Engineer: Which surface does this antibody Fv cover on its target, a galactose oxidase early set domain-containing protein from an unclassified Streptomyces?

The target sequence is MSGVPRAAQRYASTFQVATTTPGRVSKAVLVAPITSTHSVDTSQRRLELPIASRSGNNLVLRTPQSAKDAPPGFYMVFLLDDKGVPSTAQWVQLSPGA

The starting heavy and light chains are VH: QVQLQQSRAELARPGASVKMSCKASGYTFTDSFIQWVKQRPGQALEWIGYINPEDGSTKNNQKFKDKATLTADKSSSTAYMQLSSLTSDDSAVYYCARMYPEDVYWGQGTTLTVSS VL: DIVLTQSPAILSVTPGDSVSLSCRASQSVFVMLHWYQQRSHESPRLLITYFNALASGIPSRFSGNGSGTDFTLNINSVETEDFGMYFCQQLDDSVFTFGGGTKLEIK

In silico complex, binder last:
Amino acid sequence: MSGVPRAAQRYASTFQVATTTPGRVSKAVLVAPITSTHSVDTSQRRLELPIASRSGNNLVLRTPQSAKDAPPGFYMVFLLDDKGVPSTAQWVQLSPGA
Amino acid sequence: QVQLQQSRAELARPGASVKMSCKASGYTFTDSFIQWVKQRPGQALEWIGYINPEDGSTKNNQKFKDKATLTADKSSSTAYMQLSSLTSDDSAVYYCARMYPEDVYWGQGTTLTVSS
Amino acid sequence: DIVLTQSPAILSVTPGDSVSLSCRASQSVFVMLHWYQQRSHESPRLLITYFNALASGIPSRFSGNGSGTDFTLNINSVETEDFGMYFCQQLDDSVFTFGGGTKLEIK
């Protein structure tokens, strides 16, 4: 990170992401950054996050159930429209629960 | 602040080997991959490979498999690249760069000249 | 290996012009593309991460768009410090290839 800390999100939970067009978002995708893009298995670099709700200028997304689905660390969230066009990334940190 | 300080310019003869260094400071050395990049005068950037300083694992461009060897020393926070069996085609500037999730920080480069 | 083709090879402009530089990948790299600037006799400098996110400290006249195979770097109102080389790099394959570069030069 460029020196700015980001709030950690827990597994098996929810979090908000900003979007001006929540009704146009068809998918939310969690993408591992450079440190995990060295694998030839691209399915391990991307994970779809369920959309729990849509309202106003926000979406509520579900985090992965456990670290087995996505290891702790920093990730990018991309919001895709119905043609698969991605938004700018929003960064999130996944941390083990307390 | 993050710094990558690369070793001094090298002059070598064909057939020799050189080992360049890339000393990191201003961050935890083992939290980021270090990539190495070649650039001949007036030409494009060419990716050589990266090293994970945490466990020493590497990935190399197949073109450089027998040319470049990447290592790292945790105790000195220094990454190294050794170039072997030098030819004039190896004359270039070589960069190291720290690969962090949102940023890439570059060293100043090491110039290698191979001449007979 | 994924081939990145940058065009044009040379772009001659007057300060104040707005320009677009192209980077085309031989196969989809999704969002995994960085843009760099390199001024004469300097190390590369990160401009854009992950196709369209502006790197820290980079002026807002720079922007990126595209995805998949076709990517564009835009410079609105070119300033004199913007002349130099521009490279794209893909990070989706195990070999992180660069494009051949576009030289932005004063007309």

Analyst: It covers the target's loop around Pro33, Ile34 and Thr35, a hydrophobic strand surface including Met76, Phe78 and Trp91, and nearby Arg45, Arg46 and Pro86. Numbering is sequential along each chain. All binding verdicts here come from scoring the interfaces of predicted structures, not from measurement.

Engineer: The first trial puts leucine in place of heavy Phe33, which rests on the target's Thr35. What happens?

Analyst: Computed binding goes up, so this becomes the baseline. Leucine touches both Thr35 and Ser36, and the backbone of heavy Asp31 gains a hydrogen bond to Thr35. A smaller side chain may let the loops settle closer.

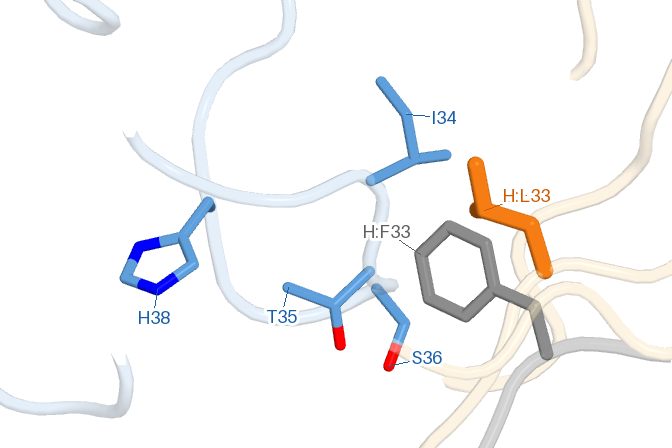
Leucine in place of heavy Phe33 near the target's Thr35 and Ser36, with the old side chain gray, the new one orange and target residues blue. Dashes in these pictures mark polar contacts in a single prediction; the text follows the consensus of the predictions, so the two can differ.

Engineer: What about leucine in place of heavy Pro101, with glutamate in place of light Asp92? The proline lies against the target's Pro33 and Trp91, and the aspartate forms salt bridges with its Arg45 and Arg46.

Analyst: The pair is superior by the score, and both carry forward. Leucine contacts Phe74 and Trp91. Glutamate keeps the Arg46 salt bridge and a backbone hydrogen bond to Arg45, while heavy Glu102 loses its hydrogen bond to Trp91. Leucine plausibly suits those aromatic rings, but neither replacement can take the credit alone.

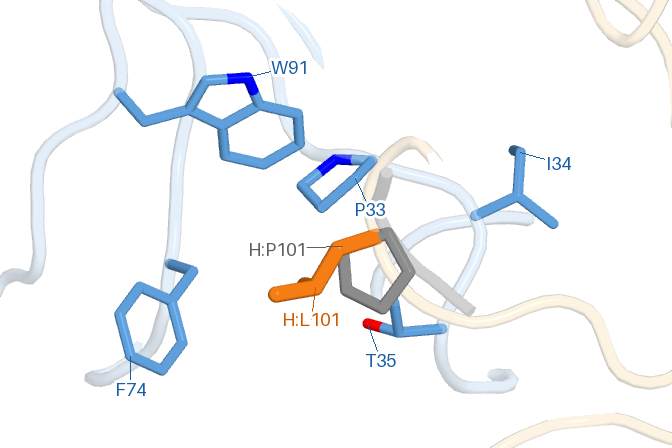
Leucine in place of heavy Pro101, near the target's Pro33, Phe74 and Trp91.

Engineer: Now take alanine in place of both heavy Ser32, which grazes the target's Thr35, and light Phe51, which sits against its Phe78 and Pro86.

Analyst: That design is far less likely to bind, by the model. The pose moves, light Ala51 has no stable contact, and heavy Ala32 only brushes Thr37. Losing the ring's hydrophobic packing is a likely cause, though the two effects aren't separated.

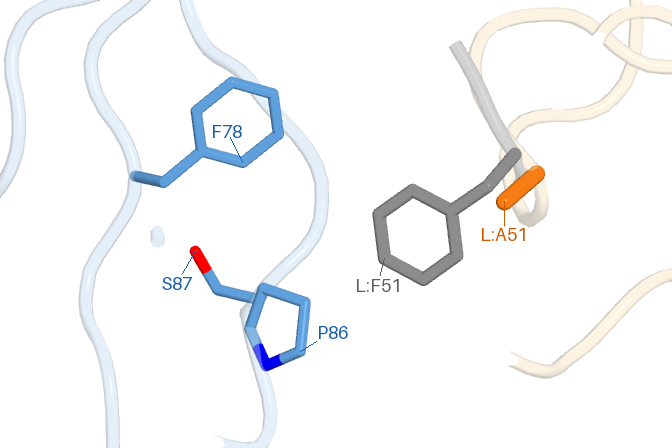
Alanine in place of light Phe51, near the target's Phe78 and Pro86.

Engineer: And methionine in place of heavy Ser32, beside the target's Thr35, with glycine in place of heavy Leu101, on its Phe74 and Trp91?

Analyst: Computed binding falls sharply. Glycine makes no lasting contact, and methionine only skims the target's Thr35 to Thr37. New backbone hydrogen bonds to Thr37 don't compensate. Uncovering the aromatic patch may be costly, but methionine could share the blame.

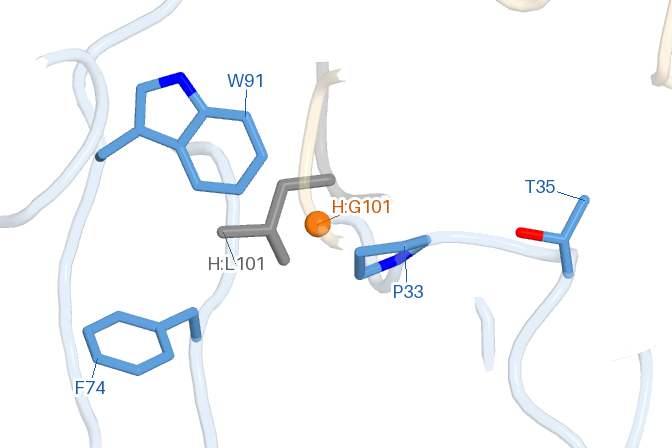
Glycine in place of heavy Leu101, near the target's Phe74 and Trp91.

Engineer: How does tryptophan in place of heavy Leu101 do, against the same two rings?

Analyst: It is expected to hurt badly. Tryptophan reaches the target's Pro33 as well as Phe74 and Trp91, but the pose shifts and heavy Leu33 leaves Ser36. The large, rigid ring probably can't fit without displacing the binder.

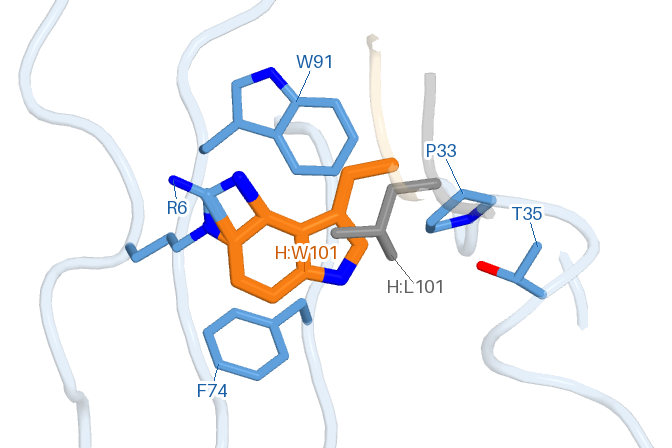
Tryptophan in place of heavy Leu101, near the target's Pro33, Phe74 and Trp91.

Engineer: Light Ser94 is just within reach of the target's Val40 and Asp41. What does leucine in its place do?

Analyst: Computed binding is about level, so serine stays. Leucine does settle against Val40, but a hydrophobic contact at what seems to be the rim may bury too little to matter.

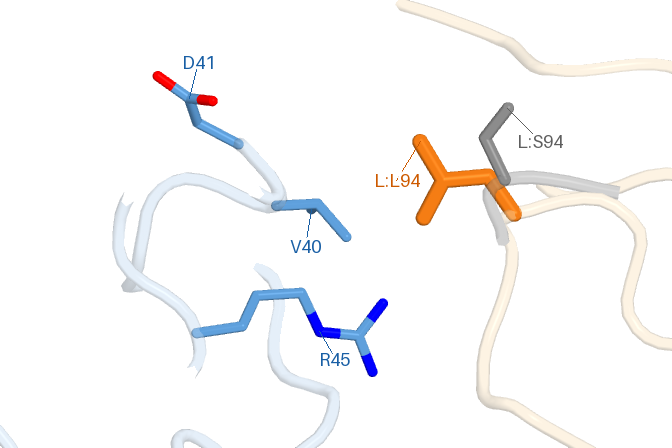
Leucine in place of light Ser94, near the target's Val40 and Asp41.

Engineer: Suppose phenylalanine returns in place of heavy Leu33, which touches the target's Thr35 and Ser36.

Analyst: The score hardly moves, and the baseline keeps leucine. Phenylalanine contacts only Thr35, and in a shifted pose light Met32 trades the target's Ile34 for Pro33 and Met76. Leucine's earlier advantage apparently depends on the surrounding residues.

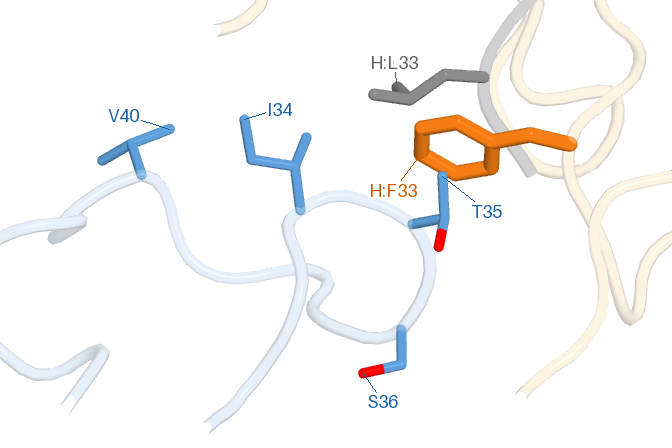
Phenylalanine in place of heavy Leu33, near the target's Thr35 and Ser36.

Engineer: Light Phe30 lies along the target's Arg46. How about tyrosine in its place?

Analyst: The result is inferior by the score. Tyrosine still meets Arg46, but the binder repositions. Despite new contacts around the target's Ser87 and Thr88, light Met32 loses Ile34 and light Tyr50 loses its hydrogen bond to that residue's backbone. The added hydroxyl may be awkward to accommodate.

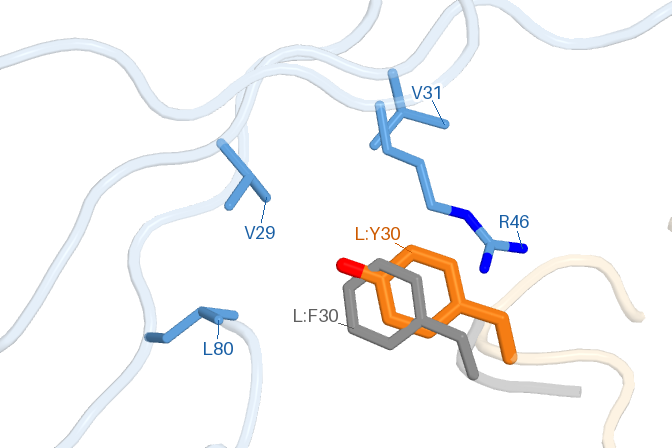
Tyrosine in place of light Phe30, near the target's Arg46 and Leu80.

Engineer: What follows from serine in place of light Val29, which has only a glancing contact with the target's Arg46?

Analyst: Computed binding drops steeply, and no reliable pose emerges. So faint a contact doesn't explain that. Valine may instead support the shape of the loop carrying light Phe30 and Val31.

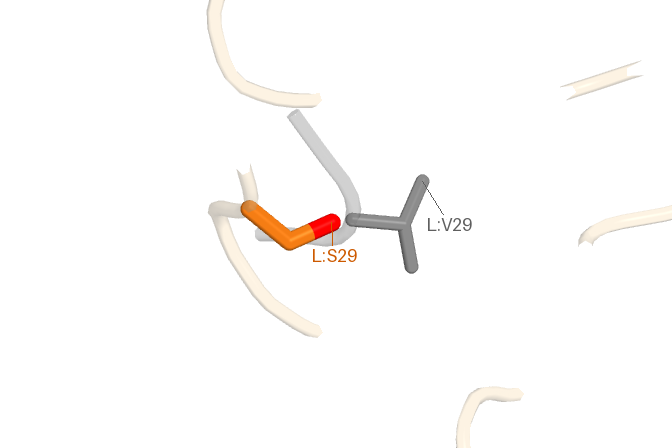
Serine in place of light Val29, with no target residue near enough to draw.

Engineer: Consider phenylalanine in place of both heavy Leu33, on the target's Thr35 and Ser36, and light Met32, on its Ile34.

Analyst: By the model, this is less likely to bind. Heavy Phe33 keeps only Thr35. Light Phe32 meets the target's Val31, Pro33 and Arg45 instead of Ile34, and light Tyr50 loses its hydrogen bond there. Since the heavy replacement alone is neutral, suspicion falls on the light one, whose ring may fit less well than flexible methionine.

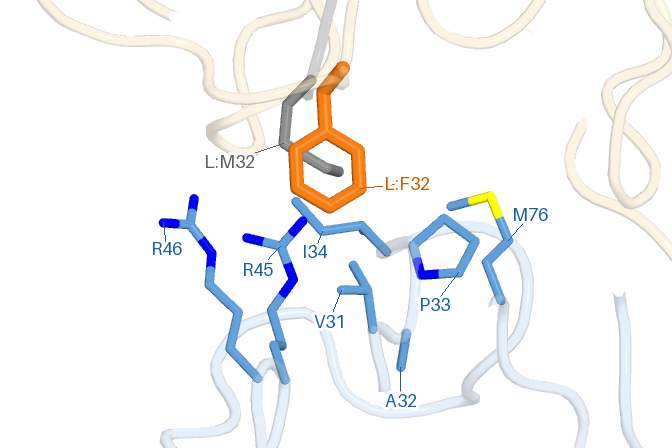
Phenylalanine in place of light Met32, near the target's Val31, Pro33, Ile34 and Arg45.

Engineer: What of threonine in place of heavy Ser32, at the edge of the target's Thr35, plus leucine in place of light Phe30, on its Arg46?

Analyst: Together they are expected to hurt greatly. The predictions give no dependable pose, so there are no contacts to read. Arginine may favor a flat ring beside it, or threonine may crowd the heavy loop.

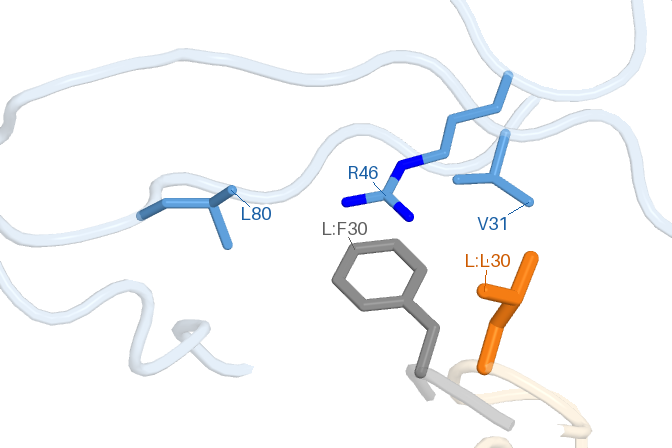
Leucine in place of light Phe30, near the target's Arg46 and Leu80.

Engineer: Heavy Asn52 lightly brushes the target's Ser36. Does tyrosine in its place change anything?

Analyst: It is expected to make little difference, and asparagine stays. Tyrosine lies against Ser36 and Thr37, but these small polar residues probably offer a ring little to gain.

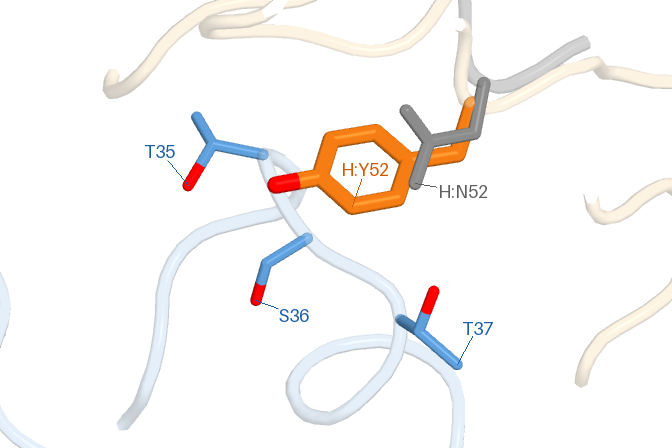
Tyrosine in place of heavy Asn52, near the target's Ser36 and Thr37.

Engineer: And tyrosine in place of light Val29, with its marginal contact to the target's Arg46?

Analyst: That is far inferior by the score, and the pose is uncertain. With both a small polar residue and a large aromatic one faring poorly, I infer that the loop needs a compact hydrophobic support here.

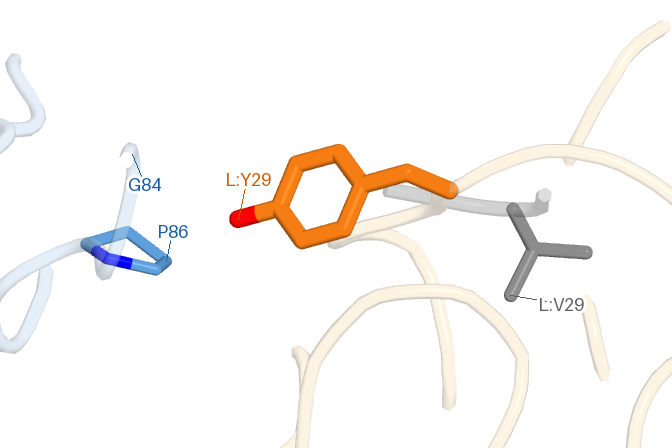
Tyrosine in place of light Val29, overlaid on the baseline pose near the target's Gly84 and Pro86.

Engineer: Take tyrosine in place of heavy Leu101, on the target's Phe74 and Trp91, with glutamine in place of light Glu92, which bonds to its Arg45 and Arg46.

Analyst: The design becomes much less likely to bind, by the model, with no trustworthy placement. Tyrosine may be too bulky, as tryptophan seems to be, and neutral glutamine cannot form the salt bridge. Either could be responsible.

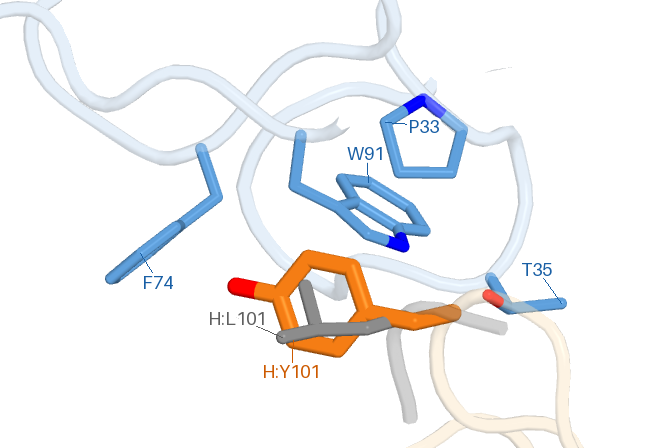
Tyrosine in place of heavy Leu101, near the target's Phe74 and Trp91.

Engineer: Heavy Tyr100 only grazes the target's Ile34 and Thr35. What does serine in its place give?

Analyst: Computed binding goes down a long way. Serine holds no contact, heavy Leu33 loses Ser36, and light Tyr50 loses its hydrogen bond to Ile34. Those indirect losses suggest that the ring braces the binder's loops.

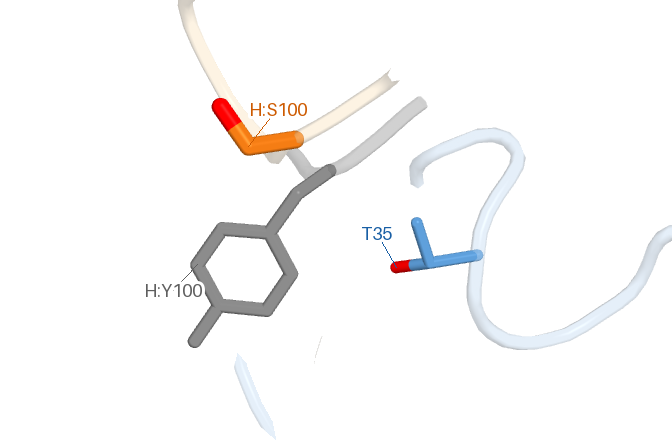
Serine in place of heavy Tyr100, near the target's Thr35.

Engineer: How does alanine in place of heavy Glu102 fare? The glutamate rests on the target's Trp91.

Analyst: It is expected to help, and it joins the baseline. Alanine keeps the Trp91 contact, though heavy Leu33 loses Ser36. The glutamate no longer has its starting bonds to Arg6 and Trp91, so removing an unpaired charge beside a hydrophobic surface may be the benefit.

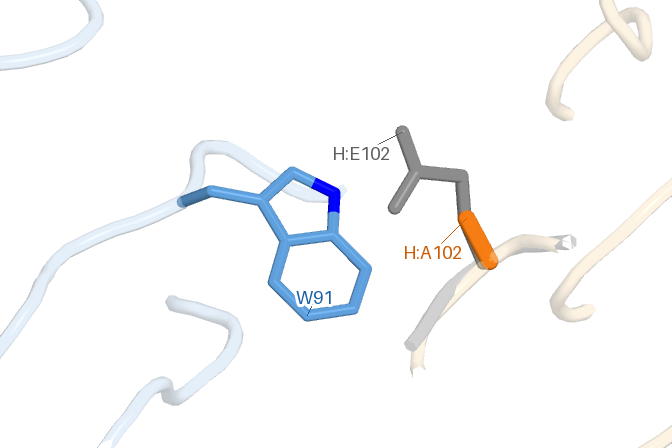
Alanine in place of heavy Glu102, near the target's Trp91.

Engineer: Which design is best overall?

Analyst: The one with heavy Leu33, Leu101 and Ala102 and light Glu92. It is far superior to the start by the score, and its predicted interface is confident.

Its sequences are VH: QVQLQQSRAELARPGASVKMSCKASGYTFTDSLIQWVKQRPGQALEWIGYINPEDGSTKNNQKFKDKATLTADKSSSTAYMQLSSLTSDDSAVYYCARMYLADVYWGQGTTLTVSS VL: DIVLTQSPAILSVTPGDSVSLSCRASQSVFVMLHWYQQRSHESPRLLITYFNALASGIPSRFSGNGSGTDFTLNINSVETEDFGMYFCQQLEDSVFTFGGGTKLEIK

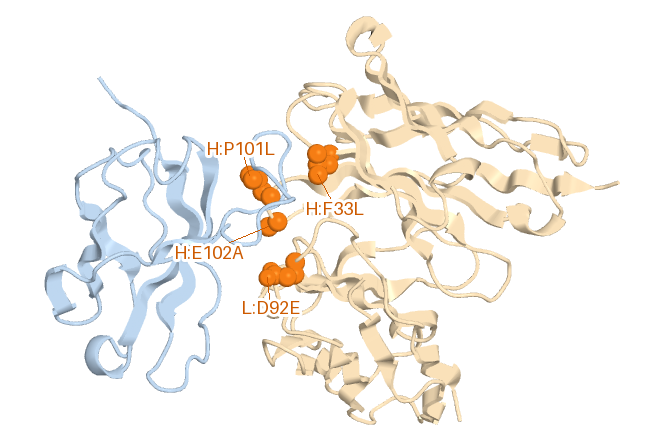
The whole final complex, with the target pale blue, the binder pale orange and side chains that differ from the start as orange spheres.

Engineer: So what does this target want from a binder?

Analyst: The predictions favor hydrophobic side chains of fitting size on its aromatic surface: leucine at heavy 101 against Phe74 and Trp91, small uncharged alanine at heavy 102, and phenylalanine at light 51 over Phe78 and Pro86. Beside the target's Arg46, they favor phenylalanine at light 30 and an acidic residue at light 92. Its Ile34 loop is held by light Tyr50, Leu91 and Phe96, with leucine or phenylalanine at heavy 33. Light Val29, light Met32 and heavy Tyr100 are best kept, even where direct contact is faint.

They argue against large rings at heavy 101, tyrosine at light 30, and serine or tyrosine at light 29. Replacing heavy Ser32 looks risky, though it never changes alone, and extra bulk at light 94 or heavy 52 brings no predicted gain.